User: What surface does this 66-residue minibinder cover on its target, a 2OG-Fe(II) oxygenase from Betaproteobacteria?

Target: MLKFEMIGIGVYVVRDFLSGEECEAQIAQAEALGFESAGIERGGEGVVDLRVRNNDRAIVQEDELAANLWKRVGPVLPERMMGRRLVGLNPRLRYYRYVPGQRFRWHADGPVSNSHGHRSILTFMIYLNDGYQGGGTRFRWTEVVPERGMALVFDHDQSHEGAEVISGTKYVLRSDVMSEGADD

Starting binder: EYEKILRKFKILKKRTKNKKLKLYIADIINFLKEVAEKGRTAKLVLRIAGKEVLALELRGKNIKRI

Predicted structure:
Amino acid sequence: MLKFEMIGIGVYVVRDFLSGEECEAQIAQAEALGFESAGIERGGEGVVDLRVRNNDRAIVQEDELAANLWKRVGPVLPERMMGRRLVGLNPRLRYYRYVPGQRFRWHADGPVSNSHGHRSILTFMIYLNDGYQGGGTRFRWTEVVPERGMALVFDHDQSHEGAEVISGTKYVLRSDVMSEGADD
Amino acid sequence: EYEKILRKFKILKKRTKNKKLKLYIADIINFLKEVAEKGRTAKLVLRIAGKEVLALELRGKNIKRI
Repeated sequence: MLKFEMIGIGVYVVRDFLSGEECEAQIAQAEALGFESAGIERGGEGVVDLRVRNNDRAIVQEDELAANLWKRVGPVLPERMMGRRLVGLNPRLRYYRYVPGQRFRWHADGPVSNSHGHRSILTFMIYLNDGYQGGGTRFRWTEVVPERGMALVFDHDQSHEGAEVISGTKYVLRSDVMSEGADD
Repeated sequence: EYEKILRKFKILKKRTKNKKLKLYIADIINFLKEVAEKGRTAKLVLRIAGKEVLALELRGKNIKRI
């Protein structure tokens, strides 16, 4: 049974959220999509600031996968967080790949909105592998040690950093927890 | 025990000046109430600077320190 764990103030995890086989399938899917290096990205999200992010990214719209991940994580999460009702995951999935020397320096995430009037308030990520050196997720008062298949959930506004990978390759899947409230 | 733990978080919320931290504490309080009200099973592990300072296994209002 999946359990919601608070491992630091404002930092929540669900261990063993994906199996090893599910993680391997997700890495294979991400590699098949093709990662883009930060220095050559031309996506609609604007110019990448290499002082902040130099890792590789792949983006895909995956409505069915997002819905299935939500069916798995939604019952585990509180019904409400930050005063808003949690309603789903953003189907625009982002995969990140870090090779040695790559990092995602201190930043906060921004909200996204959809055509249904929902707004994201939480970052949702899954570590697709572990065993590399470095690559933890740092917050001001705690650090998350990556575990394959572990989901990490935190407030978009919380400043955080993807620590530099020293050896090995780090893969993560990222989405957002969508929400609704009276002042949308 | 549930009532004592809930009271400790409510006091901590009142003493906390940082707006964002106050919201996080409010979410903890609401989660504890939801677990109790719906009879859910959950785990609350609080780490500060990498050290575990609180570990609870929750089943409804039944709380076990771990």

Model: It covers the target's N-terminal strand and a neighbouring, largely nonpolar patch. The binder's first strand pairs with target F4, M6 and I7, while its second helix lies across target I9, P78, M81 and M82, reaching acidic D155 and D157. Every structure here, and every gain, loss or unchanged result, is a computational estimate rather than a measurement. Each design is compared with the template, the best binder so far.

User: What do the binder mutations R40F/K43R do?

Model: They are predicted to be damaging, and the complex cannot be modelled reliably. Binder R40 originally hydrogen-bonds to the backbone of target P75, V76 and L77, which phenylalanine's ring cannot do. That may explain the loss, though K43R also alters a residue lying against target E5.

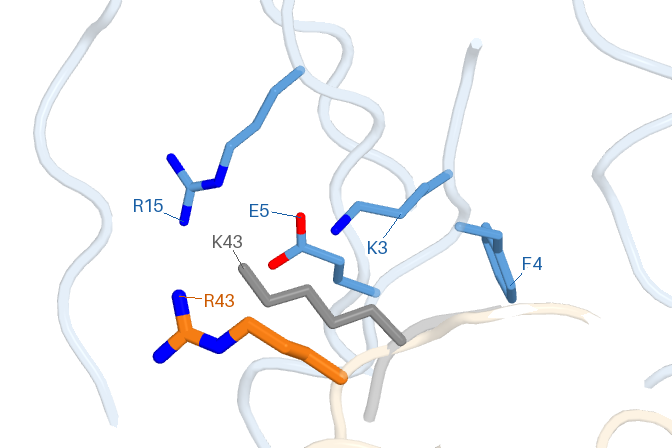
K43R near target K3, F4, E5 and R15, with the old side chain gray, the new one orange and target residues blue. Each close-up shows one of several predicted models, with close polar atoms joined by dashes; a bond that most other predictions lack is treated as absent in the text.

User: What about L21F/E57K?

Model: The pair is predicted to be tolerated, leaving the template unchanged. Binder residue 21 trades target I9 for W141, and residue 57 loses its salt bridge to target K3. New contacts from binder V45 to target I7 and binder R47 to target T142 may compensate.

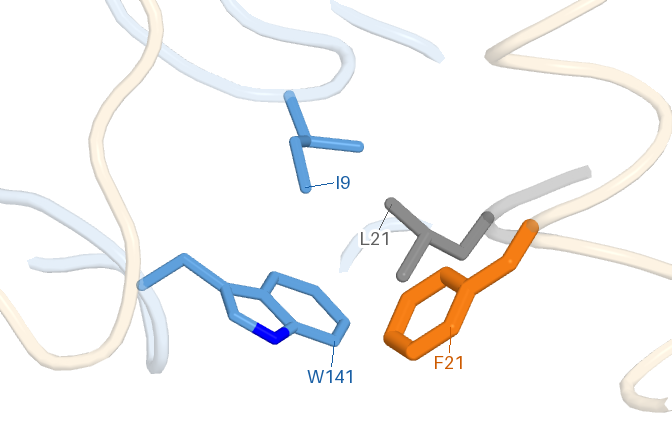
L21F with target I9 and W141.

User: And R40E/L46F?

Model: This design scores below the template, with no dependable placement on the target. Glutamate cannot replace arginine as a donor to backbone carbonyls, and phenylalanine may crowd the space binder L46 occupies against target G8 and I9. Either could be responsible.

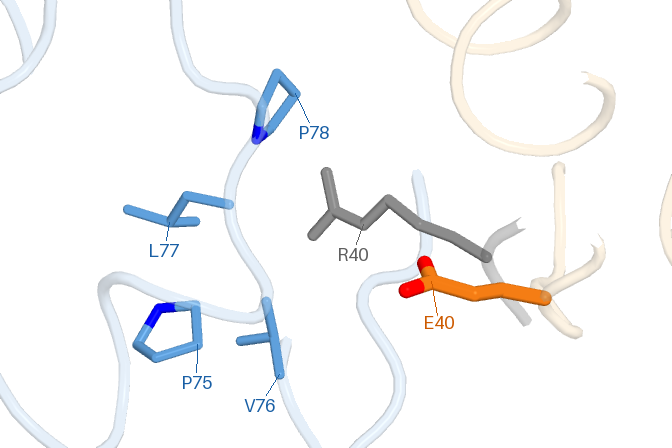
R40E with target P75, V76, L77 and P78.

User: How does D27L/A49L fare?

Model: Predicted affinity is much lower, and the binding mode becomes uncertain. Binder D27 rests against target M81 and M82 and hydrogen-bonds to the M82 backbone, a bond leucine's side chain cannot make. Enlarging binder A49 might also disturb its backbone pairing with target W141.

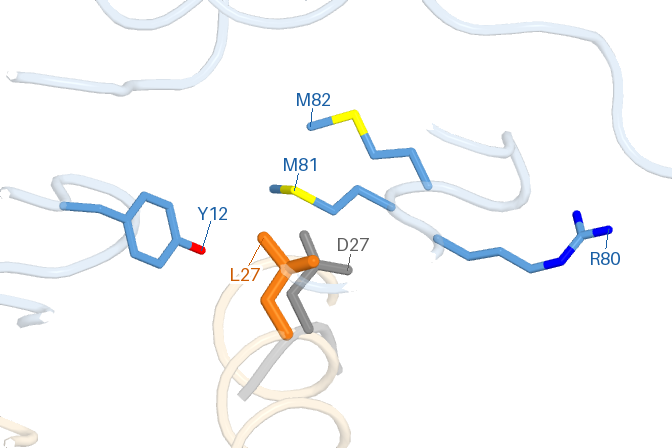
D27L with target Y12, R80, M81 and M82.

User: What happens with R47N?

Model: Predicted affinity is about the same, so the template stays. The binder's arginine only grazes target I7, G8 and T142, and asparagine just brushes I7 and W141, so there seems little to lose.

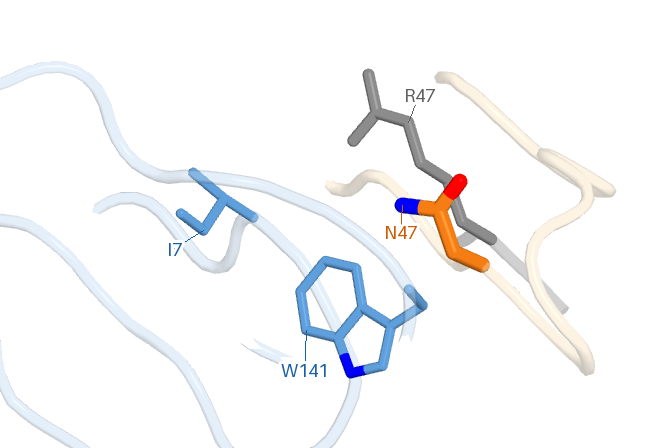
R47N near target I7 and W141, with the old binder laid onto the new pose.

User: What about I28T/E34H/R40F/K43R?

Model: This is expected to be a stronger binder and becomes the template. Binder H34 takes over the hydrogen bonds to the backbone of target P75, V76 and L77, while F40 settles against target M1 and V76. That handover may be why R40F/K43R is now accommodated. Replacing binder E34 also removes a like charge near target E79, although binder K38 loses its salt bridge there. Binder T28 keeps touching target M6, and R43 adds backbone pairing with it. No single mutation can take the credit.

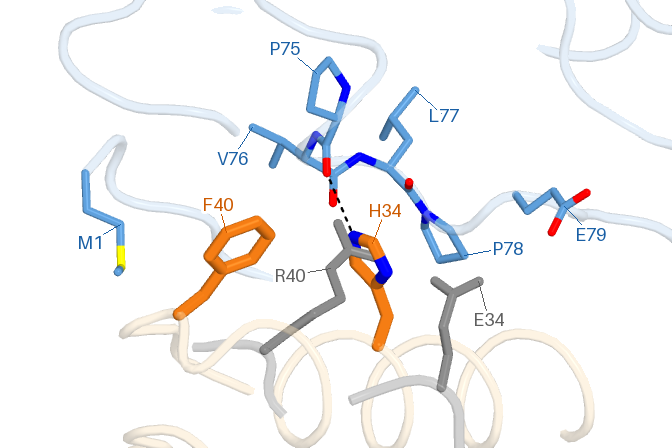
E34H/R40F with target M1, P75, V76, L77, P78 and E79.

User: And L44F/L46V?

Model: These mutations are predicted to be advantageous and are carried forward. Binder F44 reaches target F4 as well as M6, whereas the smaller V46 gives up target I9 and only skims M6. Binder N30 and F31 gain contact around target L77 and P78, suggesting that the pair lets the helix sit more snugly.

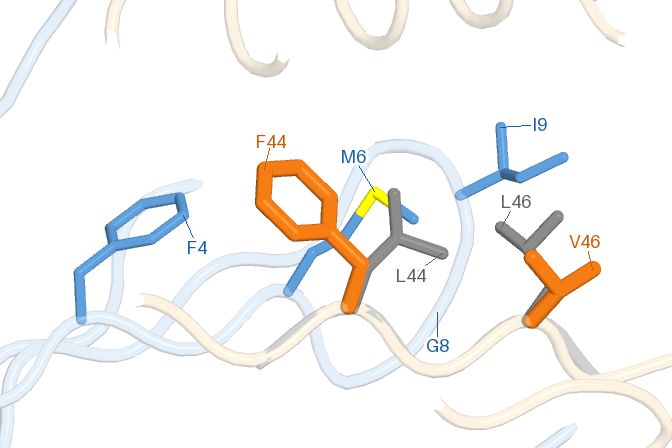
L44F/L46V with target F4, M6, G8 and I9.

User: How about L23H/D27I/T28V/H34L?

Model: It scores far below the template, and no trustworthy complex emerges. The side chains of binder I27 and L34 cannot hydrogen-bond to the target backbone as their predecessors do. H23 also puts a polar ring where leucine meets target M82, and V28 alters the contact with target M6, so the cause is unresolved.

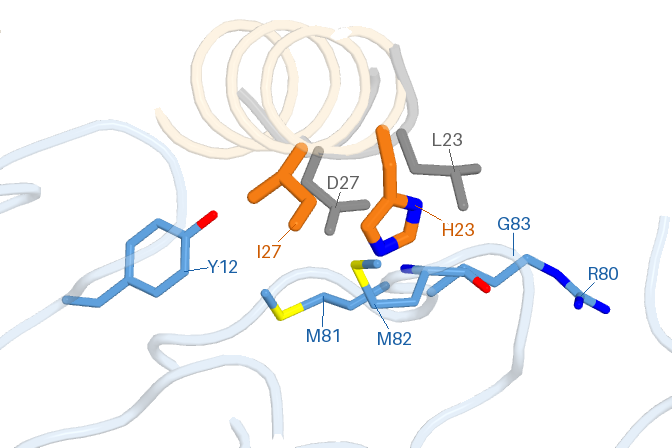
D27I/L23H near target Y12, R80, M81, M82 and G83, with the variant laid onto the earlier design's pose.

User: What does R43T/V45N do?

Model: It scores level with the template and is not adopted. Binder T43 preserves the backbone bonds to target F4 and M6 and the contact with E5. Binder N45 still pairs with target M6 but lets go of I7 and G8. Strand pairing uses main-chain atoms, which may explain this latitude.

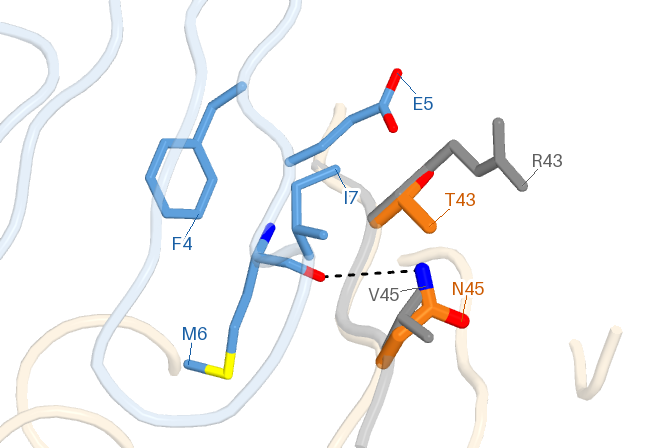
V45N/R43T with target F4, E5, M6 and I7.

User: And H34Q/R47K?

Model: This is expected to be a much weaker binder, and its position on the target is unclear. Glutamine can donate hydrogen bonds but may lack the shape with which binder H34 fits target L77 and P78. Binder R47 by now bonds to the backbone of target I7 and leans on W141, so its replacement could matter too.

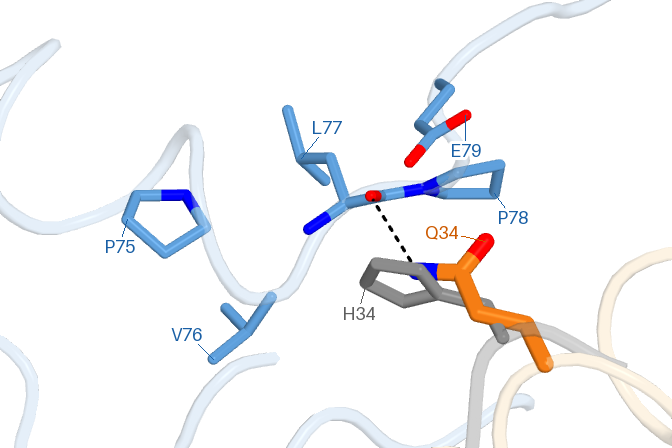
H34Q with target P75, V76, L77, P78 and E79.

User: What about H34E/R43K?

Model: Predicted affinity is far lower, with no reliable model of the complex. Both residues revert to their starting identities, but binder R40 is now gone. Plausibly nothing remains to donate hydrogen bonds to the backbone of target P75, V76 and L77, while the repulsion from target E79 returns.

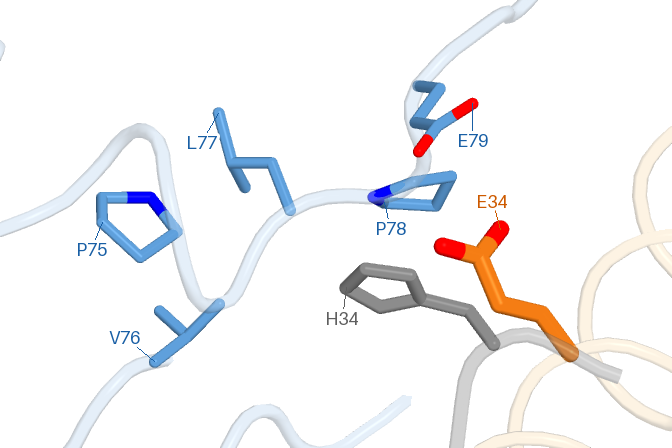
H34E with target P75, V76, L77, P78 and E79.

User: How does Y24H/F31Y/F40Y/R47P compare?

Model: It is predicted to be severely damaging. Binder H24 keeps the hydrogen bond to target D155 but loses G10. Binder Y31 gains target M6 while leaving L77 and M81, and Y40 swaps contact with target V76 for a backbone bond to P75. Binder P47 disengages, and N30 and F44 lose target P78 and F4, respectively. The losses are too scattered to blame one mutation.

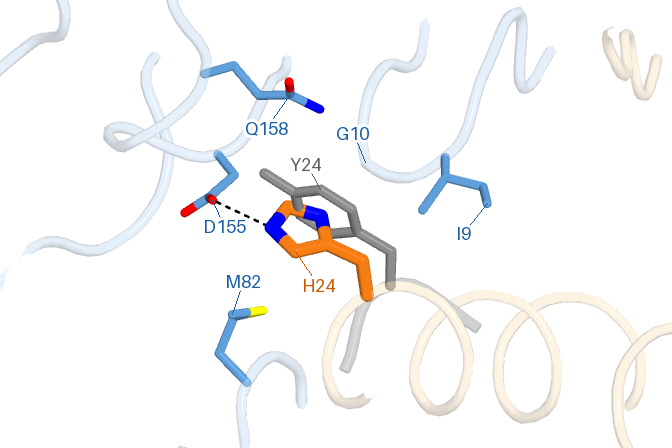
Y24H with target I9, G10, M82, D155 and Q158.

User: And F31Y/V45L?

Model: This design scores well below the template. Binder F31 nestles among target F4, Y12, L77, P78 and M81, but tyrosine retains only F4 and P78. Binder L45 loses the backbone bond to target G8, and contacts from binder N30, F44 and R47 also lapse. A hydroxyl may fit this mostly nonpolar pocket poorly, though F31Y never appears alone.

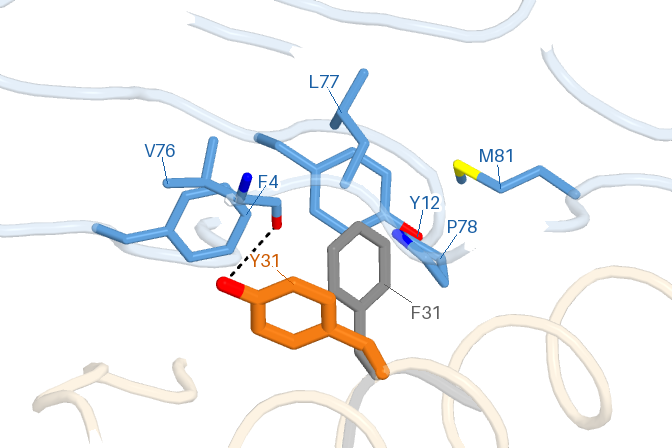
F31Y with target F4, Y12, V76, L77, P78 and M81.

User: What about N30R/L58Q?

Model: Predicted affinity is higher, making this the new template. Binder R30 keeps the contact with target P78 and reaches target D184 for a salt bridge, a possible source of the gain. Neither leucine nor glutamine at binder position 58 touches the target consistently, so any contribution there is probably indirect.

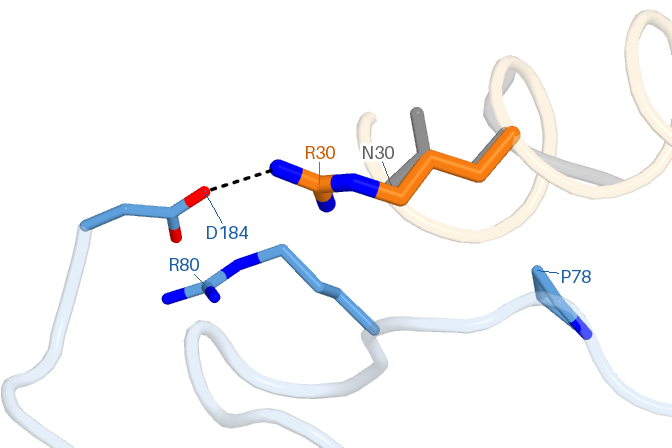
N30R with target P78, R80 and D184.

User: What does V35T do?

Model: It is predicted to be advantageous and joins the template. Valine here has no lasting target contact and threonine only brushes target F4, so the benefit seems indirect. Binder F40 shifts from target F4 to K3, binder T41 pairs with the K3 backbone, and binder R43 meets target L2, extending the grip along the target's N-terminus.

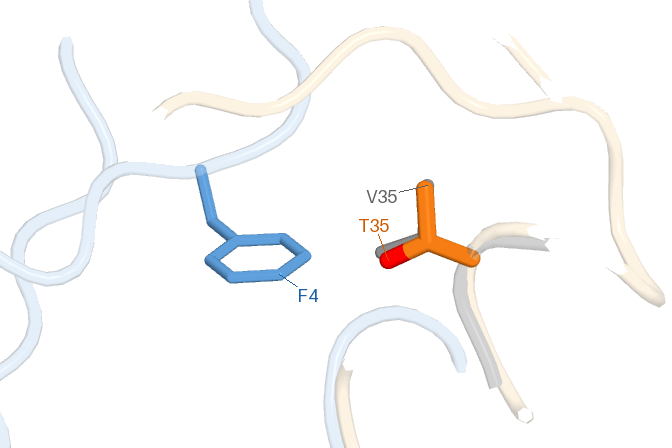
V35T with target F4.

User: And K19Y/I25K/R30W/T41F?

Model: This is expected to be a far weaker binder, and the model cannot place it with confidence. Bulky rings replace binder R30, which lies against target P78 and R80, and binder T41, which pairs with target K3. Binder K19 and I25 have little or no target contact, though changing them could disturb the helix. The effects cannot be separated.

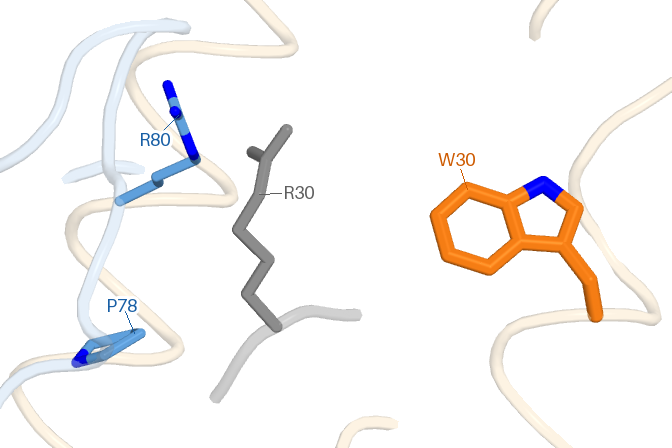
R30W near target P78 and R80, with the variant laid onto the earlier design's pose.

User: How about L21T?

Model: Predicted affinity is sharply lower. Binder L21 rests on target I9, and the shorter, more polar threonine makes no consistent contact. The binder's hold on target L2 and K3 slips too. Since phenylalanine is tolerated alongside E57K, this position appears to need a sizeable hydrophobic side chain.

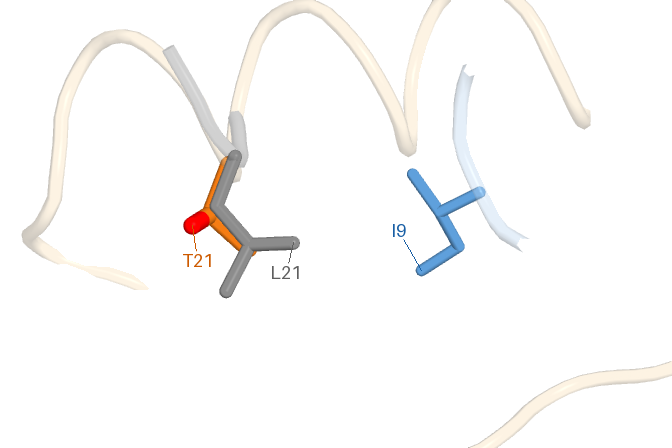
L21T with target I9.

User: And R43Y?

Model: It is predicted to be highly damaging. Tyrosine keeps the backbone bonds to target F4 and M6 and the contact with E5, but loses L2. Binder F40 and T41 release target K3, and binder H34 loses its hydrogen bond to target V76. Threonine is tolerated here in an earlier template, alongside V45N, so the ring's bulk may matter more than the missing charge.

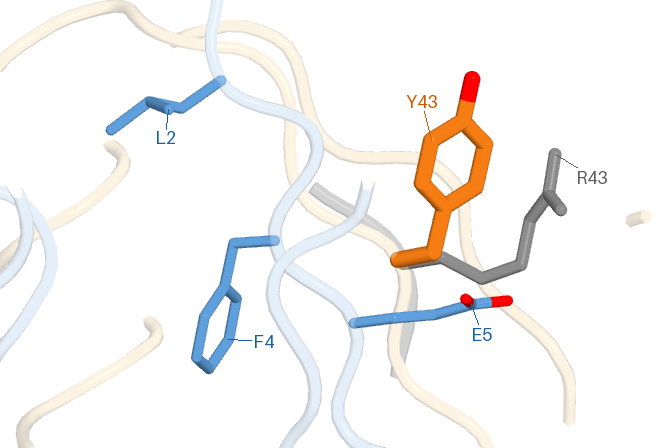
R43Y with target L2, F4 and E5.

User: Which design comes out best overall?

Model: The template obtained with V35T, which carries I28T/N30R/E34H/V35T/R40F/K43R/L44F/L46V/L58Q. It is expected to be a much stronger binder than the start, and its interface is modelled with confidence, although the salt bridge to target D184 does not persist.

Its sequence is: EYEKILRKFKILKKRTKNKKLKLYIADTIRFLKHTAEKGFTARFVVRIAGKEVLALEQRGKNIKRI

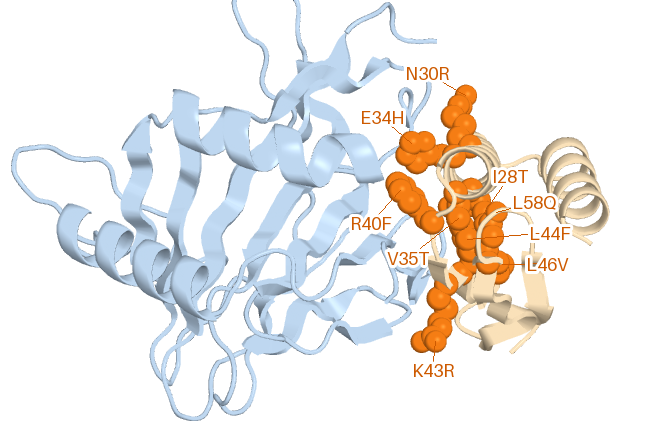
The whole final complex, with the target pale blue, the binder pale orange and side chains that differ from the start as orange spheres.

User: What does this target want from a binder?

Model: The predictions favor a strand paired with target K3, F4 and M6, beside a helix that covers the nonpolar patch. They favor hydrophobic side chains at binder L21, against target I9, and at F31 and F44, around target F4. They also favor a hydrogen-bond donor for the backbone of target P75, V76 and L77, supplied here by binder H34. The best design retains binder D27 against target M82, and K20 and Y24 at target D155, with T35 apparently helping indirectly.

The predictions disfavor a small polar residue at binder position 21 and tyrosine at 43. Designs that put tyrosine at 31, make 27 hydrophobic or replace H34 also score poorly, though those mutations always come with others.